Nanobody variants against a HEPN domain-containing protein

The starting design was a 115-residue nanobody that set all three CDR loops against a mostly helical face of its target, a HEPN domain-containing protein.

Target sequence: MSPALQKLLEERKIMRIRRDPALVAKEVAAAKADLKDAKESLALKKSKWATIQGYYAMFHSARALLHEKGFREKSHHALLVAVRELYASEIERSLMQEFEHGMYLRQEADYGLKFSERGAQDVIETAEKMLERTKAVLKLK

Starting design: QLQLVESGGGLVQAGGSMRLSCAASRNIDDDLVGWHRQAPGKQRELVAKIGVYSTFYADSVKGRFTISRDNTKNTVYLQMNSLKVEDTAVYYCAARNFDDGPLYWGQGTQVTVSS

Here is the predicted structure of the unmutated complex.
Amino acid sequence: MSPALQKLLEERKIMRIRRDPALVAKEVAAAKADLKDAKESLALKKSKWATIQGYYAMFHSARALLHEKGFREKSHHALLVAVRELYASEIERSLMQEFEHGMYLRQEADYGLKFSERGAQDVIETAEKMLERTKAVLKLK
Amino acid sequence: QLQLVESGGGLVQAGGSMRLSCAASRNIDDDLVGWHRQAPGKQRELVAKIGVYSTFYADSVKGRFTISRDNTKNTVYLQMNSLKVEDTAVYYCAARNFDDGPLYWGQGTQVTVSS
Repeated sequence: MSPALQKLLEERKIMRIRRDPALVAKEVAAAKADLKDAKESLALKKSKWATIQGYYAMFHSARALLHEKGFREKSHHALLVAVRELYASEIERSLMQEFEHGMYLRQEADYGLKFSERGAQDVIETAEKMLERTKAVLKLK
Repeated sequence: QLQLVESGGGLVQAGGSMRLSCAASRNIDDDLVGWHRQAPGKQRELVAKIGVYSTFYADSVKGRFTISRDNTKNTVYLQMNSLKVEDTAVYYCAARNFDDGPLYWGQGTQVTVSS
């Protein structure tokens, strides 16, 4: 167990849970649904909603990966760190950096009312990559 | 309950370098920290930000500015190289927790680039 993951457990920012394939499947389904919604929002020029929905597609992809390892996150930051540590050999560092940027763009859309069509596009592209990588790691079609 | 104090500003000739520091009053490991600037008569703009795994730079400073952090000192830095007169501004440090919450601002430090 990496020091970063151990620190998250000690600080109760993640928790061990019983592995449940139904929870993993539910998160993957949520990721697919949010990605579809994000693309529809972008097509309607609703860049704020596309950004938020695209971020949550990333979030649900990451949560599926975390649940597969028998953990549950207490926060978005803990999710990011835990997935990076648990899947360092399966998920490229650059994709995790894109996920972190998506968190920033979601905060700006939610709280700063700052968003753009290009930012929404970037978030959706990252969400697509994350979902495809998640399906590959979980050996799903 | 986060206080941010910027330092390192001052007068520098064009082409010169300067390093800004942002000291935080508590641990900022879980915060997204950014540098913003406001030139006279202009709106405040994001210059650079740093998270756990990523950095971002405004196009106008890419290749010239570098953001970094030292979490053991609760400090974020902005190294500014190849400075231009257009970089003249008050520079502000800002932080927000990744898990949402208030956006905290420092009081700012003046950077003046003379030709």

All structures and binding outcomes here were computed, not measured. Residues are numbered sequentially along each chain rather than by an antibody scheme, and every replacement is in the binder.

In CDR1, D30 paired with target K13, and L32 rested on target Y104. CDR2 ran along the helix carrying target Q97, E100 and H101, held by backbone hydrogen bonds from V52, Y53 and S54. In CDR3, F98 lay among target H77, E100 and M103, while D99 met target S75 to H77 and D100 reached target R106, Q107 and Y111.

1. The first mutant was K49E, in CDR2. K49 had hydrogen-bonded to target H101 and lain against target Y104. Binding after K49E was predicted to be much weaker, and the starting design remained the running best. No reliable pose emerged. The charge reversal may have put a carboxylate too near target E100.

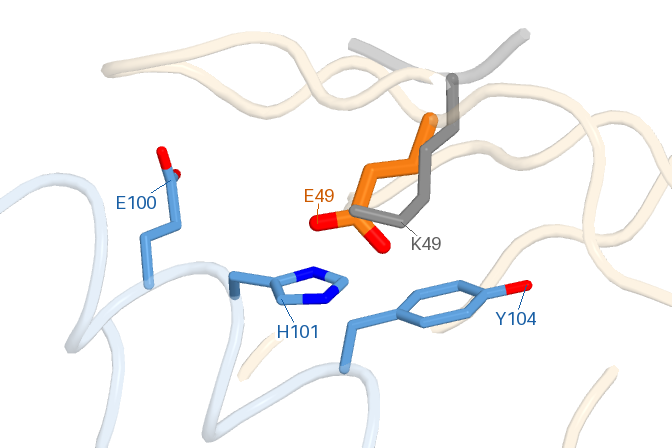
K49E with target E100, H101 and Y104, showing the old side chain in gray, the new one in orange and target residues in blue. The close-ups each come from a single predicted structure, whose polar contacts are dashed; some don't hold up in repeat predictions, and the text doesn't count them.

2. Y53Q+F98N exchanged two rings for amides. Y53 had covered target L80, R84 and Q97, and F98 had touched target H77, E100 and M103. Relative to the running best, the pair was expected to be highly detrimental to binding, and it was dropped. The mutant could not be placed with confidence. Lost packing was a plausible cause, though neither replacement could be singled out.

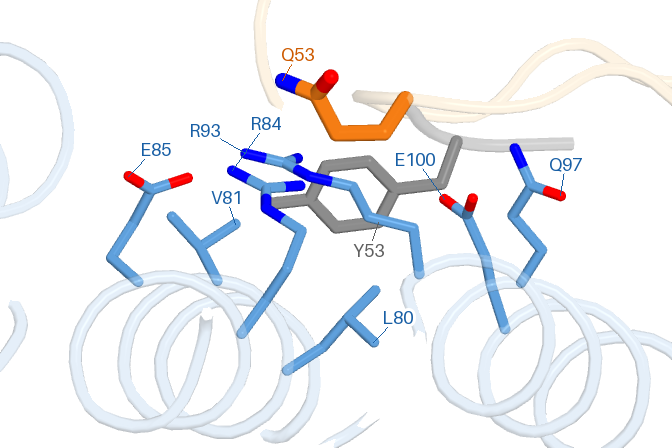
Y53Q with nearby target residues, including L80, R84, Q97 and E100.

3. G51R put arginine at a CDR2 glycine that had only grazed target E100. In the prediction it seemed to diminish affinity sharply, so glycine stayed. No dependable complex was obtained. Although arginine can pair with glutamate, there may have been no room for it, or the loop may have needed glycine's backbone freedom.

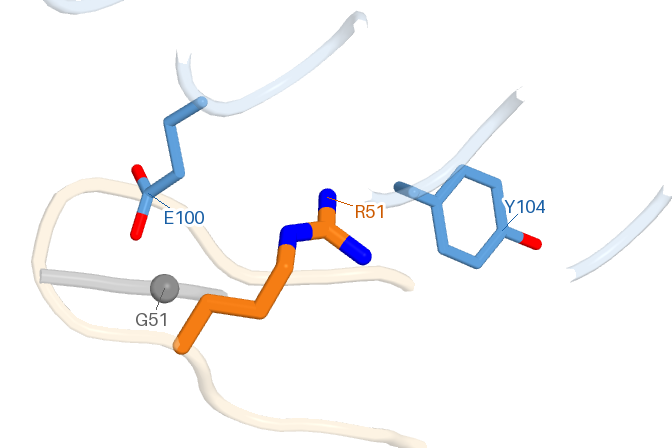
G51R with target E100 and Y104.

4. Next came V52T, in CDR2, where valine had leaned on target H77 and bonded through its backbone to target E100. It helped predicted binding greatly and became the running best. T52 kept the backbone bond and added a hydrogen bond to H77. Threonine has nearly the shape of valine with a hydroxyl in place of a methyl, so it probably gave the histidine a polar partner without disturbing the loop.

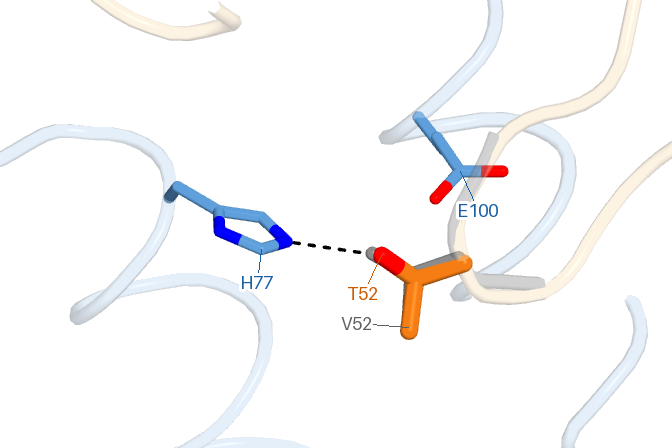
V52T with target H77 and E100.

5. F98M+D100S altered CDR3. F98 had contacted target H77, E100 and M103, while D100 had formed a salt bridge with target R106 and hydrogen bonds with target Q107 and Y111. Modelled binding after these replacements was weaker, and neither was kept. M98 still touched H77 and M103, but S100 merely brushed Q107 and Y111, and several hydrogen bonds shifted elsewhere. Losing the aspartate's network was a likely cost, though it was not tested alone.

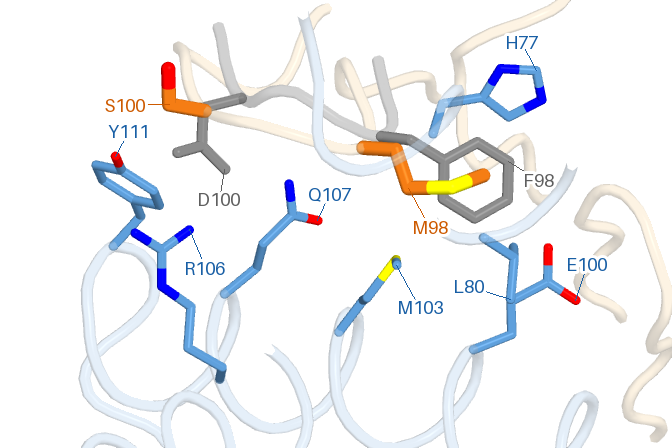
F98M+D100S with target residues including H77, M103, R106, Q107 and Y111.

6. S54P+F56I+F98M spanned CDR2 and CDR3. S54 had bonded to target E100 through backbone and side chain, F56 had skimmed target H101, and F98 had sat against target H77, E100 and M103. The set was predicted to be very detrimental relative to the running best and was discarded. Its pose was uncertain. Proline lacks a backbone NH and could have broken the link to E100, although the other replacements may have contributed.

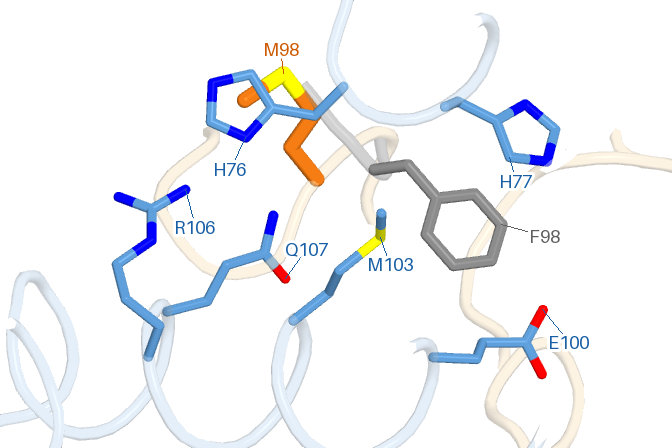
F98M, laid onto the earlier design's pose, with target residues including H77, E100, M103 and Q107.

7. D30R+K49W+Y53Q changed CDR1 and CDR2. D30 had engaged target K13 and H77, K49 target H101 and Y104, and Y53 target L80, R84, Q97 and E100. The combination appeared to reduce computed affinity severely, and the running best stood. With no trustworthy pose, repulsion from K13, crowding by tryptophan and loss of tyrosine packing all remained possible causes.

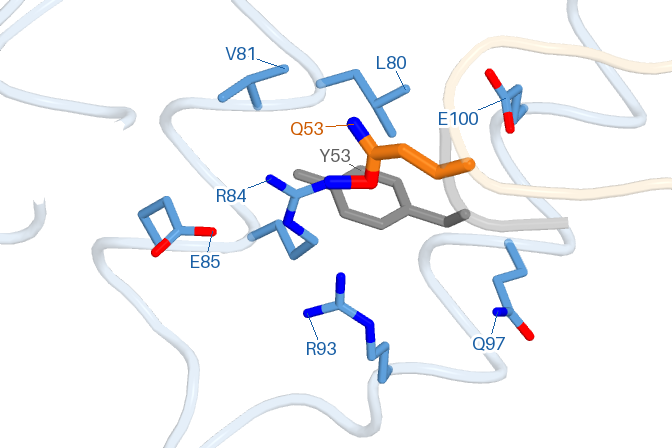
Y53Q with target residues including L80, V81, R84 and Q97.

8. P102E concerned a CDR3 proline that had no consistent contact with the target. It hurt predicted binding and was not retained. E102 found no steady partner either, but the nanobody took a different pose. Direct contacts did not explain the result; proline may have helped hold the loop's shape.

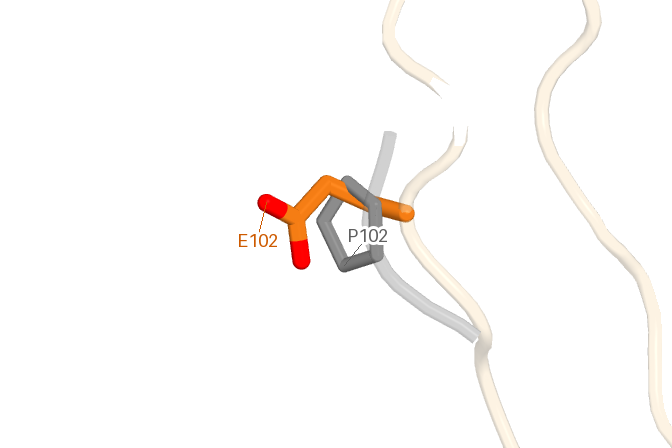
P102E, with the old binder laid onto the new pose and no target residue close enough to draw.

9. D29E lengthened a CDR1 acid that, in the running best, formed a salt bridge with target K7. Binding after D29E was computed to be about the same, so the running best did not change. E29 made the same bridge, suggesting that the flexible lysine could accommodate either length.

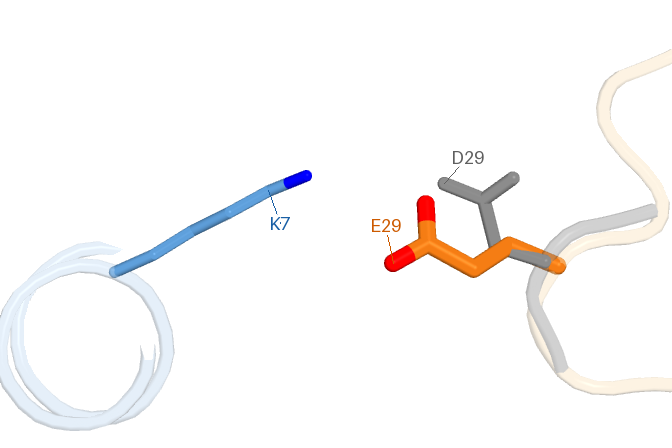
D29E with target K7.

10. D29E+L32F combined that replacement, opposite target K7, with one at the leucine resting on target Y104. The pair was predicted to benefit binding and joined V52T in the new running best. E29 kept its salt bridge, while F32 spread across target E100, M103, Y104 and Q107. Binder T52 gained packing against target H77 as binder D30 lost its hold there. Since D29E alone had been neutral, the gain probably came from the broader ring covering more of the helix.

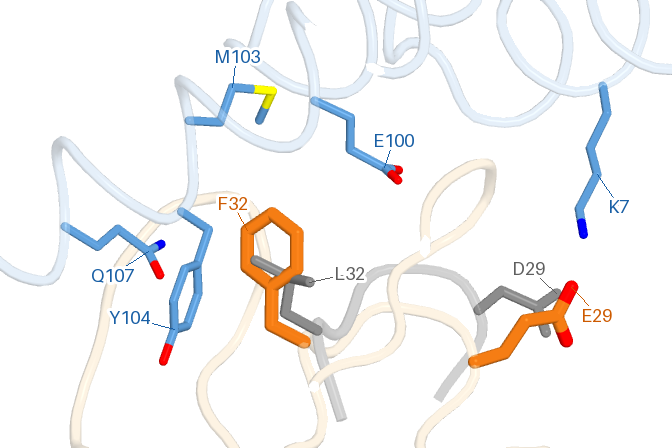
D29E+L32F with target K7, E100, M103, Y104 and Q107.

11. S54G+F56V+F98W shrank two side chains and enlarged a third. S54 had touched target Q97 and bonded to target E100, F56 had rested on target H101, and F98 on target H77. The set seemed to lower modelled affinity greatly and was set aside. G54 retained only the backbone bond to E100, and V56 scarcely reached H101, while W98 contacted target H77, L80, E100 and M103. The thinner CDR2 contacts may have outweighed that added packing, or tryptophan itself may have fitted poorly.

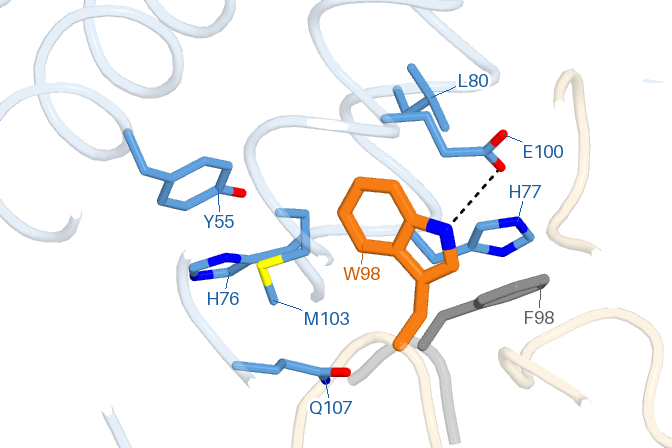
F98W with target residues including H77, L80, E100 and M103.

12. With Y53N, the change fell on a tyrosine then lying over target L80, V81, R84 and E100. It hurt predicted binding, and tyrosine stayed. N53 preserved the backbone bonds to target Q97 and E100 but none of the packing. Asparagine was probably too short and polar to cover this partly hydrophobic patch.

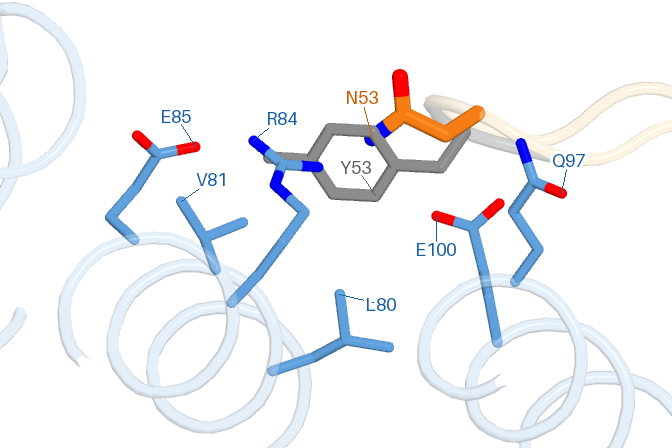
Y53N with target residues including L80, V81, R84, Q97 and E100.

13. Y53R put a positive charge in place of the same ring over target L80, V81, R84 and E100. Binding after Y53R was predicted to be far weaker, leaving the running best unchanged. R53 kept the backbone bonds but lay against target R84 and R93, and binder D30 lost its salt bridge with target K13. Repulsion among the arginines likely compounded the loss of the ring.

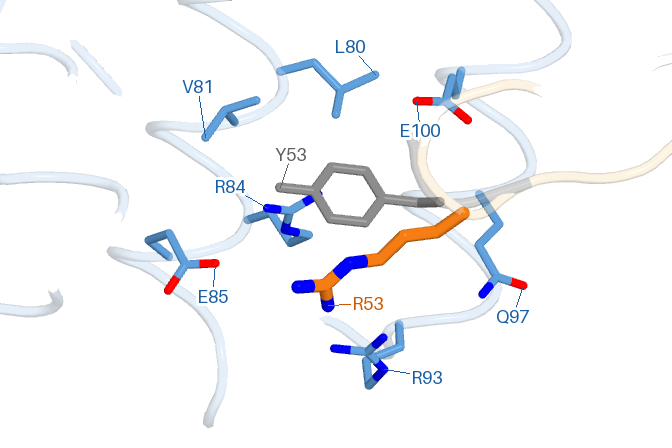
Y53R with target residues including L80, R84, R93 and Q97.

14. T52K+S54K+N97Q introduced two lysines and a longer amide. T52 had hydrogen-bonded to target H77, S54 to target E100, and the backbone of N97 to target Q107. Against the running best, the set was expected to be strongly detrimental to binding and was rejected. No convincing pose was found. The lysines may have been too long for positions where CDR2 hugged the helix, but no replacement was isolated.

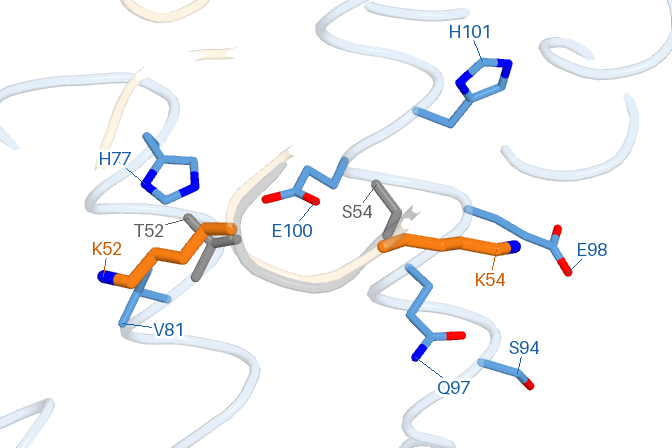
T52K+S54K, laid onto the earlier design's pose, with target residues including H77, Q97, E100 and H101.

15. S54V+F56I+F98Q revisited the serine bonded to target E100 and the rings resting on target H101 and H77. It seemed to enhance predicted affinity and became the running best. V54 kept the backbone bond and packing with E100, and I56 reached target Y104 as well as H101. Q98 hydrogen-bonded to H77 and E100 and touched target M103, while binder K49 lost its bond to H101. Glutamine may have suited its polar neighbours while the branched side chains supplied packing, but the credit belonged to the set.

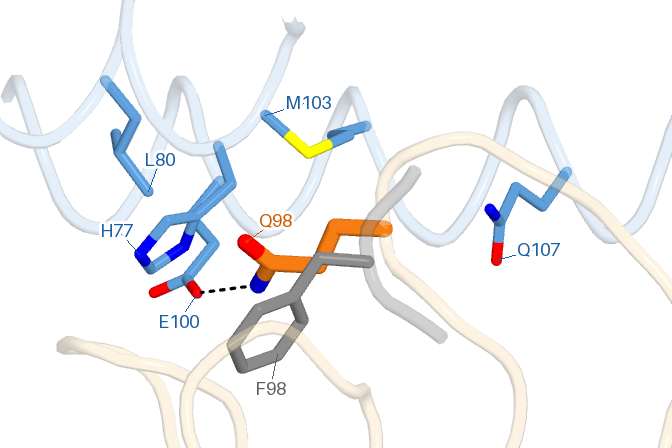
F98Q with target H77, L80, E100, M103 and Q107.

16. K49V+D99F made two charged positions hydrophobic. K49 had lain against target Y104, and D99 had contacted target S75 and H76, bonding to the latter's backbone. The pair hurt modelled binding and was not adopted. V49 still touched Y104, and F99 met H76 and target R106, bonding to R106 through its own backbone. However, binder D100 lost its salt bridge with R106, its bond to target Q107 and its packing against target Y111. The new ring may have displaced that network, though V49 could also have mattered.

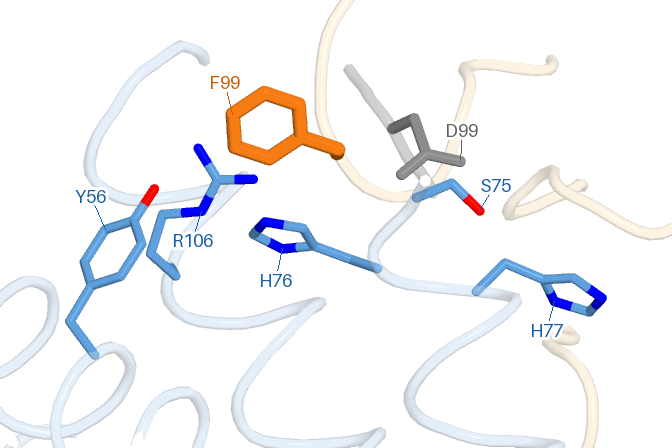
D99F with target Y56, S75, H76, H77 and R106.

The best design overall carried D29E+L32F+V52T+S54V+F56I+F98Q. It was predicted to bind far better than the start, with a confidently modelled interface.

Final design: QLQLVESGGGLVQAGGSMRLSCAASRNIEDDFVGWHRQAPGKQRELVAKIGTYVTIYADSVKGRFTISRDNTKNTVYLQMNSLKVEDTAVYYCAARNQDDGPLYWGQGTQVTVSS

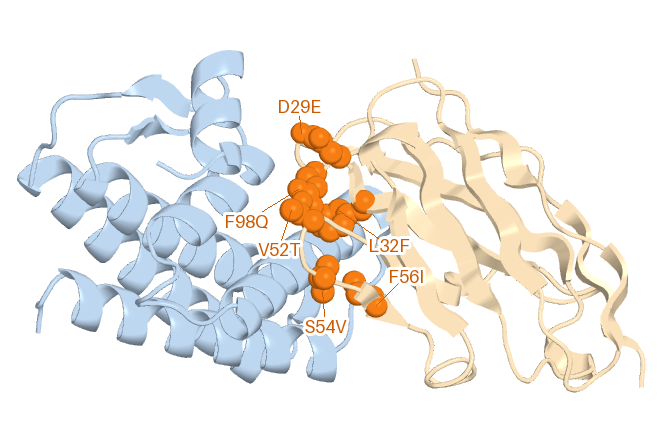
The whole final complex, with the target in pale blue, the binder in pale orange and side chains that differ from the start as orange spheres.

The predictions favored a binder centred on target H77 and the helix from Q97 to Y111, with backbone hydrogen bonds from CDR2 to target Q97 and E100 and from CDR3 to target Q107. The clearest preferences in the binder were a small hydrogen-bonding threonine at 52, a broad phenylalanine at 32, and tyrosine at 53 over target L80 and R84. Valine at 54, isoleucine at 56 and glutamine at 98 were favored as a group. Around this core, the best design kept acids at 29, 30 and 100 opposite target K7, K13 and R106, and at 99 beside target H76.

The predictions disfavored an acid at binder position 49, arginine at 51, asparagine or arginine at 53, and glutamate in place of P102. Less certainly, because they appeared only in combinations, they also argued against lysine at 52, against proline, glycine or lysine at 54, and against giving up the acids at 30, 99 and 100.